Designing an antibody Fv against a bacterial DUF1330 domain-containing protein

Target: MNFANKVKKKGNKTMPVYMVMEARVRNQTKYTRYVEGLSSILTDYGGRYLVRGGRTIPLNEGLKPERRQPGLFIILEFPSEVSLRRCLTSNEYREIWPLCHEGAETRAFLLEGEIP

Starting binder: VH: DVQLQESGPSLVKPSQTLSLTCSVTGDSVTSHFWSWIRKFPGNRLEYMGFVNIFGETQYNPSLKSRISITRDTSKNQYYLDLNSVTTEDTATYYCANFPYEYWGQGTLVTVSA VL: DIVLTQSPATLSVTPGNSVSLSCRASQSVKKSLHWYQQKSHESPRLLIKYASTLMSGIPSRFSGSGSGTDFTLSINSVETEDFGMYFCQQSHTDPVTFGGGTKLEIK

Folding the sequences together gives this model.
């Protein structure tokens, strides 16, 4: 089941959504261009950076040995799943995606927020 | 390098569903926006739609009620289903990583009784 | 839908001469206009993206210009390998649309 297909509403409000991306950079120049290009796109779709690859500090030293070290994290906030989907299917995003793909190994998640 | 190859039937009868497969090698089907584009007799090109890195789709409105694009990440393939075809759907069908450089070699699909 | 009108439909040229191919959009596509070459029995090949950016591996005799609604692909000193179909494509407004093509042929 596609988690993104369930839109939850309370009255006239929609839930904010978050895109969390962990990145392991292979080509810093290309990855930096992706992040900058994404900054230019986000505001057109109501999105914003909450976290933009700042320092990642592990809090639990008991992590299992088989787990990889955490990469860099990006967290984006959108006012709704619809606005996130419009951003990610936009012509502008399509143009910068190769920079991300060539610049880093990534894993991304969509998280539902709560209505404020 | 990324390589794309279309496969499927070359002949489909009117009212049936046209189903094509694009096999992707050299990269993951989750790494690009993957499109279907067709070329009619007379050299007219038509964008049909895409599936993106997250599995989201966008379709040309002229085809929206008839088209479905899906993917299978375990087989590294993506697919075109076009319902209720007519002879006007006769074309060469291409898979491509829109908007950039990689195209399949194309497959001619003829729709006739 | 944005209509892209290419002219001329057919352009006959002697190798060594220079040519210009026109693409006109029904409304502004800003700079989101791309040019493709397609030879017989081959898939399209992207030559120029965003009106004027030459793709890696494309000969420098190809160039593109324009913005808004009027775009030009220029080929200086046409070579025999350049004959074939040329298409413009816009990505500014969904759905993506292509021009009707210009056939470049030997005179």
């Amino acid at each position: 089941m596609n988690f993104a297909n369930k839109v939850k509403k309370k009255g006239n409000k929609t839930m904010p959504v978050y895109m969390v991306m962990e990145a392991r950079v292979r080509n810093q120049t290309k990855y930096t261009r992706y992040v900058e290009g994404l900054s230019s796109i986000l505001t057109d779709y109501g999105g914003r950076y909450l976290v933009r690859g700042g320092r990642t500090i592990p809090l639990n030293e008991g992590l299992k040995p088989e787990r990889r070290q955490p990469g860099l994290f990006i967290i984006l906030e959108f006012p709704s799943e619809v606005s996130l989907r419009r951003c990610l299917t936009s012509n502008e995003y399509r143009e910068i995606w190769p920079l991300c793909h060539e610049g880093a190994e990534t894993r991304a998640f969509l998280l539902e927020g709560e209505i404020p | 390098d990324v390589q794309l190859q279309e496969s499927g039937p070359s002949l489909v009868k009117p009212s049936q569903t046209l189903s094509l497969t694009c096999s992707v090698t050299g990269d993951s089907v989750t790494s690009h926006f993957w499109s279907w584009i067709r070329k009619f007799p007379g050299n007219r090109l038509e964008y049909m739609g895409f599936v993106n890195i997250f599995g989201e789709t966008q379709y040309n409105p002229s085809l929206k009620s008839r088209i479905s694009i899906t993917r299978d990440t375990s087989k590294n393939q993506y697919y075109l289903d076009l319902n209720s075809v007519t002879t006007e759907d006769t074309a060469t069908y291409y898979c491509a990583n829109f908007p950039y450089e990689y195209w399949g070699q194309g497959t001619l699909v003829t729709v006739s009784a | 839908d944005i209509v892209l009108t290419q002219s001329p439909a057919t352009l006959s040229v002697t190798p060594g001469n220079s040519v210009s191919l026109s693409c006109r959009a029904s409304q502004s596509v800003k700079k989101s206009l791309h040019w493709y070459q397609q030879k017989s029995h081959e898939s399209p090949r992207l030559l120029i993206k965003y009106a004027s950016t030459l793709m890696s591996g494309i000969p420098s005799r190809f160039s593109g210009s324009g913005s808004g609604t009027d775009f030009t692909l220029s080929i200086n000193s046409v070579e025999t390998e350049d004959f074939g179909m040329y298409f413009c494509q816009q990505s500014h407004t969904d759905p993506v649309t292509f021009g009707g093509g210009t056939k470049l042929e030997i005179k």

The site comprises helical residues L84, R85, L88, T89, N91, Y93, R94, E95, W97 and H101, strand residues M19, A104, E105 and A108, and loop residue R26. Target residues have no prefix, while H: and L: mark the binder's heavy and light chains, each numbered sequentially. All structures and binding effects here are computed and would need experiments to confirm them.

1. Problem: If H:F33->L + L:D94->R goes into the starting binder, is the complex more or less stable? Solution: Far less stable, by prediction. H:F33 in CDR-H1 lies against Y93, R94 and W97, while L:D94 grazes N91 and R94. The variant cannot be placed reliably. Losing the ring or bringing a positive charge near R94 could each be responsible.

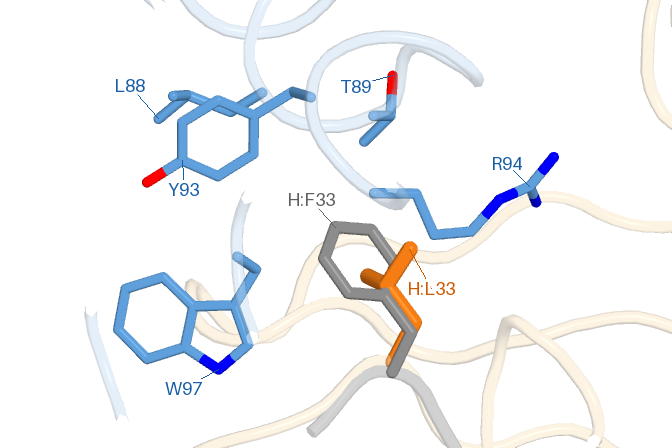
H:F33->L overlaid on the earlier pose near Y93, R94 and W97, with the old side chain gray, the new orange and target residues blue. Dashes in these pictures mark polar contacts in a single prediction; a bond that most other predictions lack is treated as absent in the text.

2. Problem: What is the effect of H:F33->Y + H:Y100->I on binding? Solution: Negative, as modelled. Position H:33 keeps its ring and gains a hydroxyl, and H:Y100 in CDR-H3 has no lasting contact to lose. With the variant's placement uncertain, contacts cannot explain the decline.

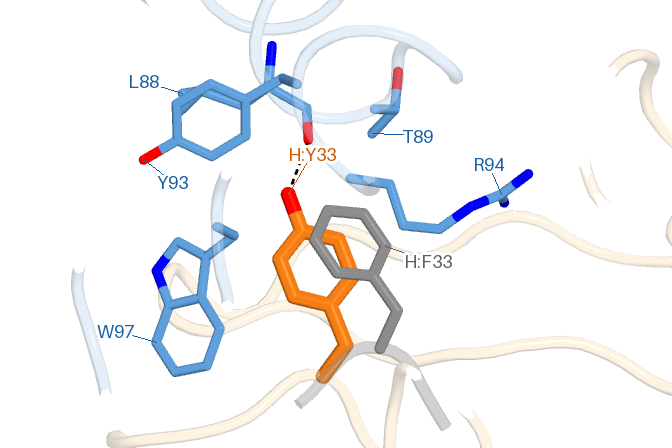
H:F33->Y beside Y93, R94 and W97.

3. Problem: Briefly, what does H:H32->D + H:E56->M do to binding? Solution: It greatly improves predicted binding, and this becomes the best design so far. In CDR-H2, H:E56 forms a salt bridge with R85, whereas methionine rests on L84 and L88. H:H32 skims W97 and H101, and aspartate finds no steady partner. H:Y100 replaces H:F98 against R94, and H:F33 leaves Y93. Covering the leucines may be worth more than the salt bridge, though neither substitution is tested alone.

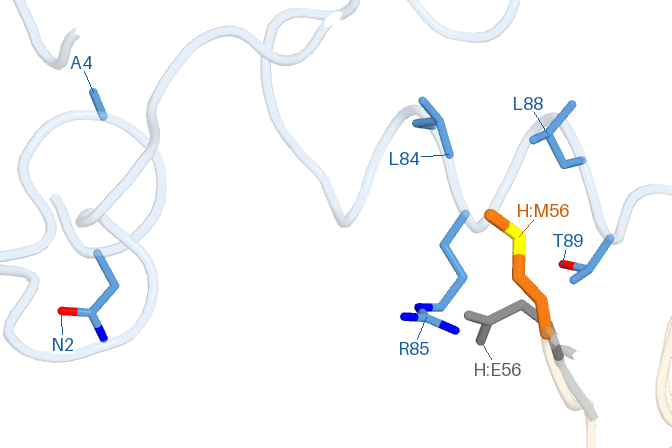
H:E56->M beside L84, R85 and L88.

4. Problem: How does H:S31->T + H:F50->Y change binding? Solution: It leaves computed binding about as is, and the pair is not kept. H:S31 hydrogen-bonds to W97 and H101, but threonine has only a backbone bond to H101. H:F50 touches T89, while tyrosine bonds to its backbone and meets R94. The binder shifts, gaining hydrogen bonds from H:D27 and H:D32 but losing packing from H:M56 and H:Y100, so the changes may cancel.

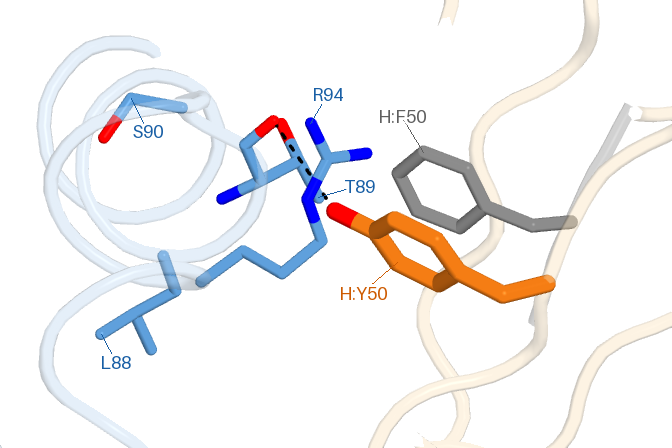
H:F50->Y beside T89 and R94.

5. Problem: With H:F33->V + H:I53->S + H:M56->D, would the binder hold on more firmly? Solution: No, it is expected to hold far less firmly. The original side chains cover R94, W97 and the L84/L88 pair, respectively. No dependable pose emerges, plausibly because smaller or polar replacements remove too much hydrophobic surface.

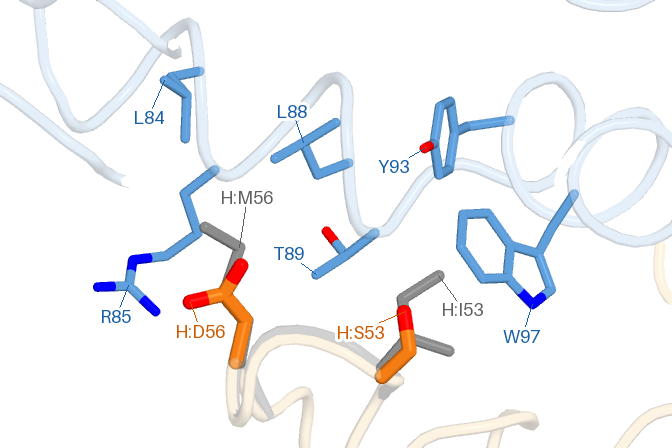
H:M56->D and H:I53->S overlaid on the earlier pose near L84, L88 and W97.

6. Problem: If H:F54->D + H:Y100->S goes in, is the complex more or less stable? Solution: Much less stable in the model. H:F54 sits among M19, L88 and Y93, and H:Y100 both touches and hydrogen-bonds to R94. The new arrangement is unresolved, but a carboxylate probably pays heavily to shed water in that nonpolar patch.

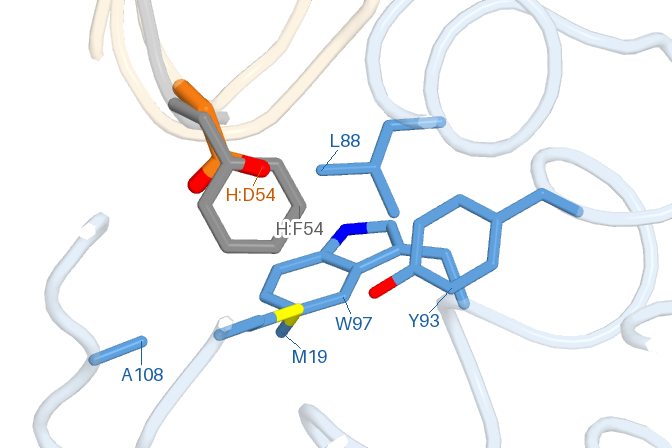
H:F54->D beside M19, L88 and Y93.

7. Problem: What is the effect of H:S31->A + H:F54->H + L:Y50->T? Solution: Negative for predicted binding. Alanine loses the serine's bonds to W97 and H101. Histidine meets L88 and W97 and bonds to Y93, but gives up M19. In CDR-L2, threonine loses both the tyrosine's packing and its hydrogen bond with E95. H:F50 and H:F98 take over from H:Y100 at R94, apparently without making up the difference.

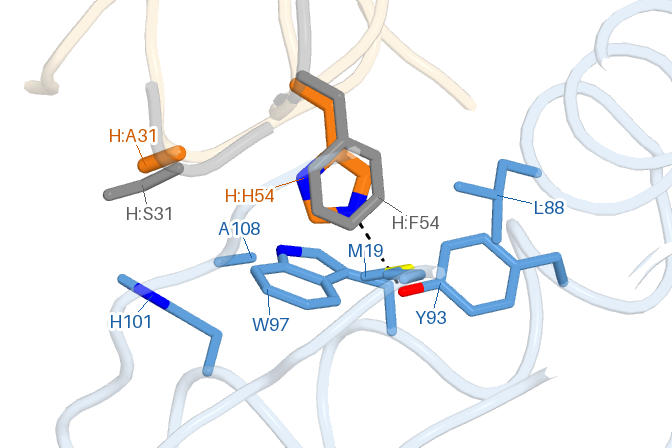
H:F54->H and H:S31->A with M19, Y93, W97 and H101.

8. Problem: Briefly, what does H:F33->W + H:F54->S do to binding? Solution: It severely impairs modelled binding. The ring against R94 grows, the ring against M19, L88 and Y93 disappears, and the binder has no clear placement. Crowding and an emptied hydrophobic patch are both possible causes.

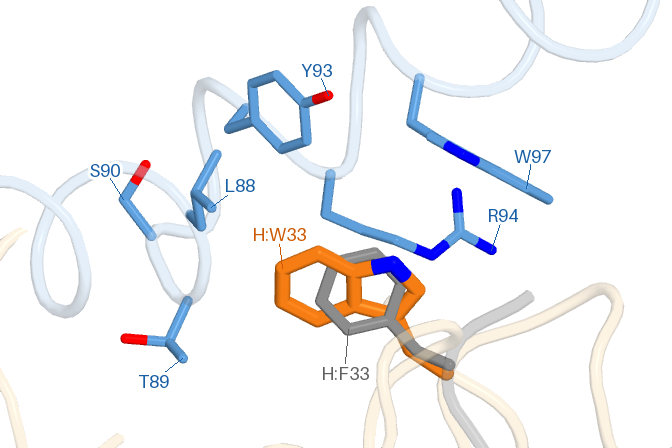
H:F33->W beside Y93, R94 and W97.

9. Problem: How does H:D27->G + H:S31->T + H:I53->E change binding? Solution: Predicted binding stays about level, so the step 3 design remains. Neither residue at H:27 makes a steady contact, and threonine at H:31 again has only a backbone bond to H101. Glutamate preserves the isoleucine's packing on W97 and adds a hydrogen bond, suggesting that H:53 can accept polarity. H:F33 also reaches W97, and H:Q58 bonds to the T89 backbone.

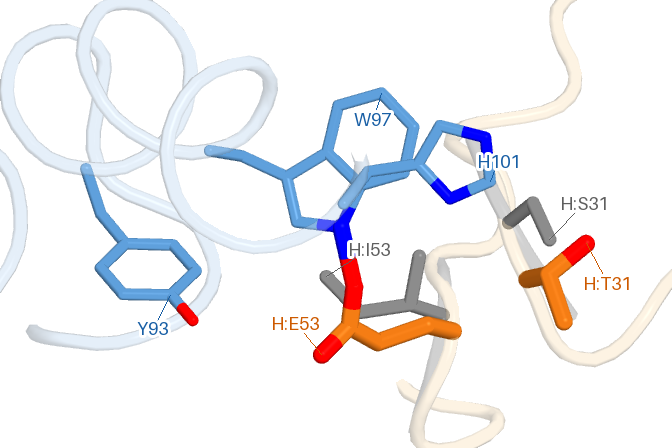
H:S31->T and H:I53->E with Y93, W97 and H101.

10. Problem: With H:S31->Q + H:F33->S + H:F54->I, would the binder hold on more firmly? Solution: No, far less firmly, by computation. The substitutions replace a hydrogen-bonding partner of H101 and the rings facing R94 and M19. The new contacts cannot be trusted, but losing both aromatic surfaces is a likely cost.

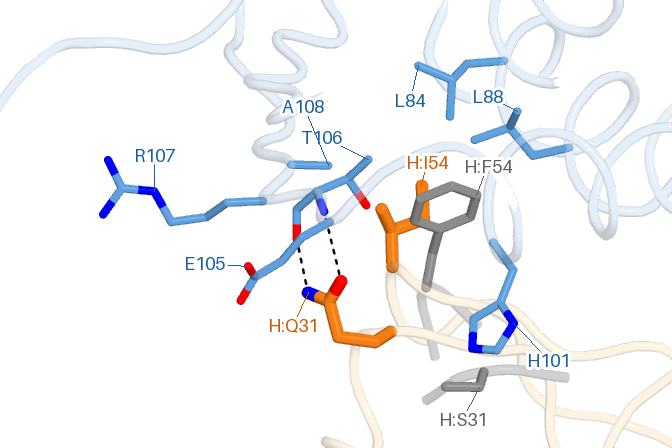
H:F54->I and H:S31->Q with L88, H101 and A108.

11. Problem: If H:F33->I + H:F54->S goes in, is the complex more or less stable? Solution: The prediction is far less stable, with no settled pose. Isoleucine is hydrophobic but lacks the flat face that H:F33 offers R94, and serine seems too small to span M19, L88 and Y93.

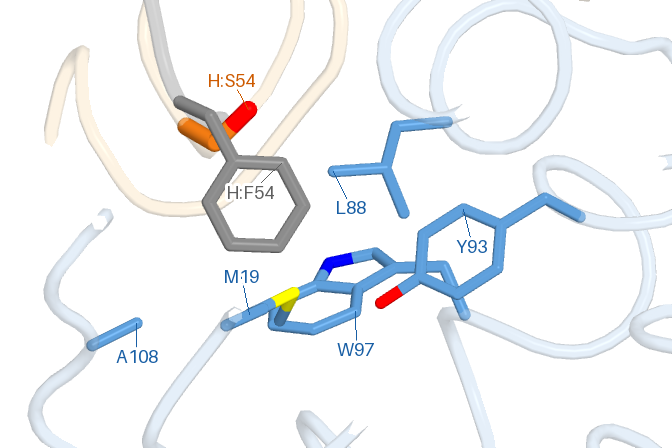
H:F54->S overlaid on the earlier pose near M19, L88 and Y93.

12. Problem: What is the effect of H:F33->D + H:M56->Q + L:S91->H? Solution: Strongly negative, as computed. Nonpolar side chains against R94, L84 and L88 turn polar, and L:S91, which only brushes N91, becomes bulkier. Aspartate could in principle pair with R94, but no reliable complex appears, perhaps because packing matters more here.

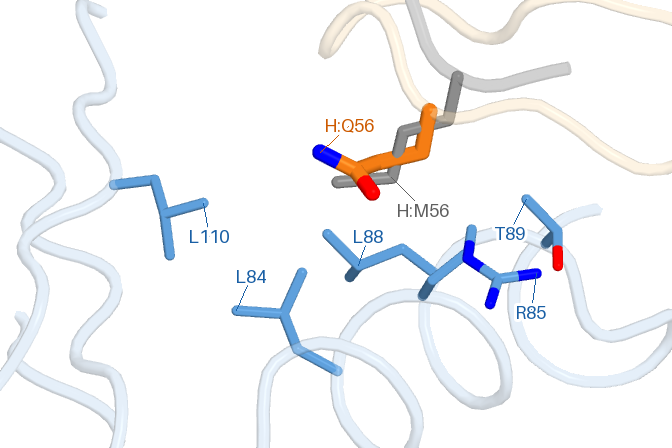
H:M56->Q beside L84, R85 and L88.

13. Problem: Briefly, what does H:I53->P + L:S32->F do to binding? Solution: It improves predicted binding, and both substitutions join the best design so far. Proline keeps the isoleucine's contact with W97 and may stiffen CDR-H2. In CDR-L1, phenylalanine reaches E95, where serine has no lasting partner. H:F33 gains Y93 and W97, and H:F50 replaces H:Y100 against R94. Either substitution could drive the gain.

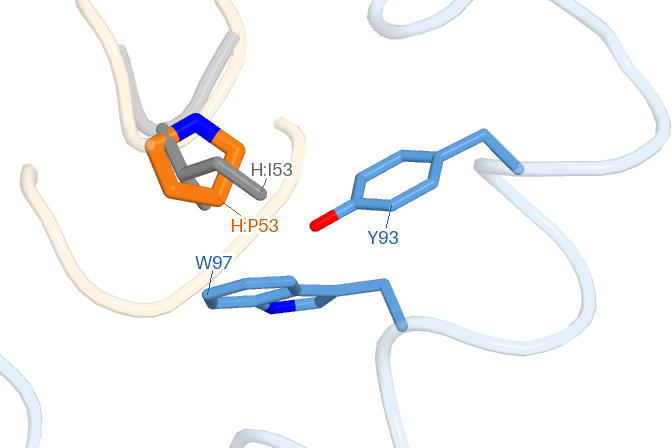
H:I53->P beside Y93 and W97.

14. Problem: How does H:S31->T + H:F33->L change binding? Solution: It erodes modelled binding. Threonine retains the serine's contacts with W97 and H101, but leucine keeps only R94, letting go of Y93 and W97. A backbone bond between L:S91 and N91 also goes. The missing ring is the likelier cause, since threonine appears in the neutral steps 4 and 9.

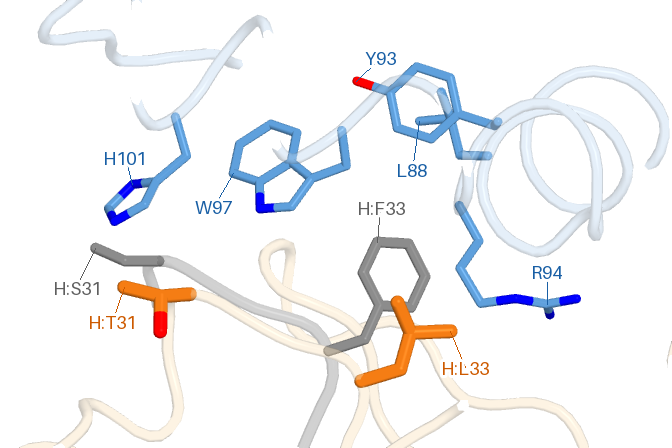
H:F33->L and H:S31->T with Y93, R94, W97 and H101.

15. Problem: With H:N52->D + L:F32->L, would the binder hold on more firmly? Solution: No, about as firmly as before in the model, and neither is kept. Aspartate lacks the amide donor with which H:N52 bonds to the L88 backbone, and it only grazes L88 and T89. Leucine reduces the packing on E95 to a light touch. These losses do not explain the level outcome.

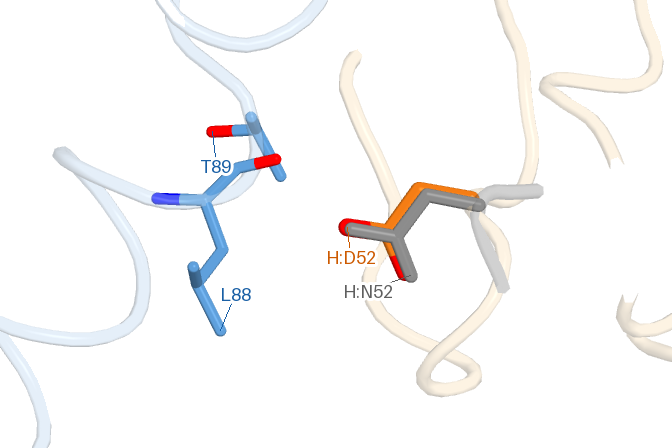
H:N52->D beside L88 and T89.

16. Problem: If H:F50->Y + H:F54->L + H:F98->L goes in, is the complex more or less stable? Solution: Much less stable, by prediction. Positions H:50 and H:98 both keep R94, and tyrosine trades packing on T89 for a bond to its backbone. H:F54 spans M19, L88, Y93, W97 and A108, whereas leucine reaches only L88. Although not isolated, this loss suggests that H:54 needs breadth as well as hydrophobicity.

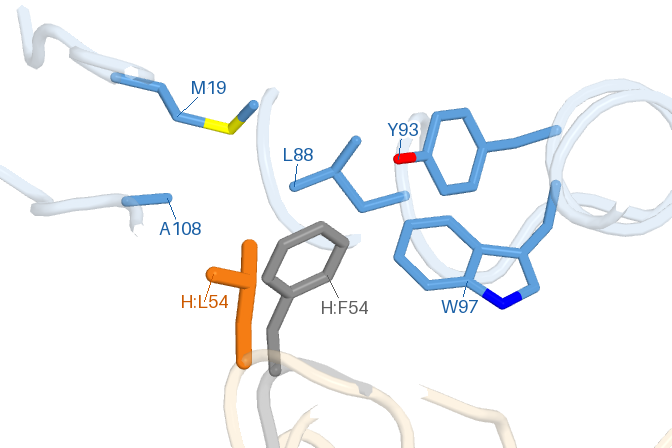
H:F54->L with M19, L88, Y93, W97 and A108.

17. Problem: What is the effect of H:S31->A + H:F33->Y? Solution: Roughly neutral, as computed, so the step 13 design stays. Alanine keeps the backbone bond to W97 and the contact with H101. Tyrosine holds R94 and W97 and exchanges Y93 for a bond to the L88 backbone. Elsewhere, H:Q58 loses its bond to T89 and L:F32 leaves E95. A similar ring at H:33 seems acceptable in this setting.

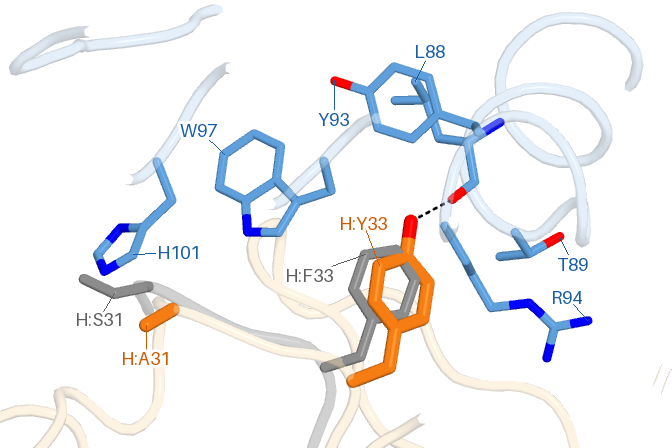
H:F33->Y and H:S31->A with L88, R94, W97 and H101.

18. Problem: Briefly, what does H:S31->R + H:F98->G + L:M55->E do to binding? Solution: It improves predicted binding, and all three are kept. Arginine retains the serine's contacts and adds hydrogen bonds to the backbones of H101 and A104, despite approaching the like-charged R26. Glycine gives up the packing of H:F98 on R94, neither residue at L:55 steadily engages the target, and H:D32 settles against H101. The arginine's reach is a plausible but unisolated source of the gain.

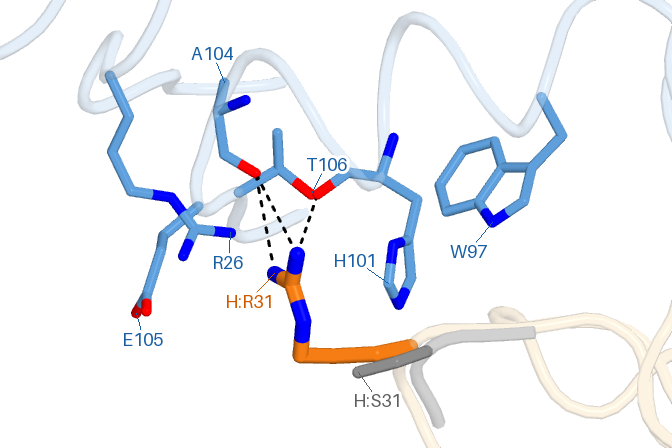
H:S31->R beside R26, W97, H101 and A104.

The best design overall combines steps 3, 13 and 18 and is predicted to bind far better than the start: VH: DVQLQESGPSLVKPSQTLSLTCSVTGDSVTRDFWSWIRKFPGNRLEYMGFVNPFGMTQYNPSLKSRISITRDTSKNQYYLDLNSVTTEDTATYYCANGPYEYWGQGTLVTVSA VL: DIVLTQSPATLSVTPGNSVSLSCRASQSVKKFLHWYQQKSHESPRLLIKYASTLESGIPSRFSGSGSGTDFTLSINSVETEDFGMYFCQQSHTDPVTFGGGTKLEIK

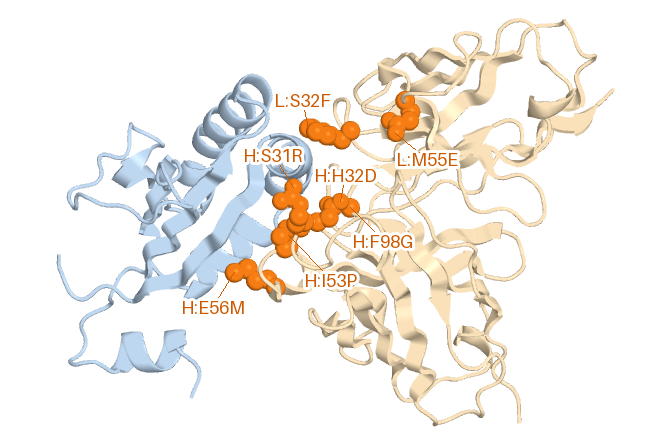
The whole final complex, with the target pale blue, the binder pale orange and side chains that differ from the start as orange spheres.

The predictions favor an aromatic core, with H:F33 against Y93, R94 and W97, and H:F54 across M19, L88, Y93, W97 and A108. Around it they favor nonpolar packing from H:M56 on R85 and L88, H:P53 on W97, and H:F50 on T89 and R94. Glutamate at H:53 and tyrosine at H:50 also appear tolerable.

At the edges, the favored design uses the long hydrogen-bond donor H:R31 to reach the H101 and A104 backbones. It surrounds E95 with the rings of L:F32 and L:Y50 and with hydrogen bonds from L:Y50 and L:S91. The ring at H:98 appears dispensable.

The predictions argue against replacing H:F54, putting a nonaromatic residue at H:33, or making H:56 polar. Every step that does so fares worse, although each also carries other substitutions.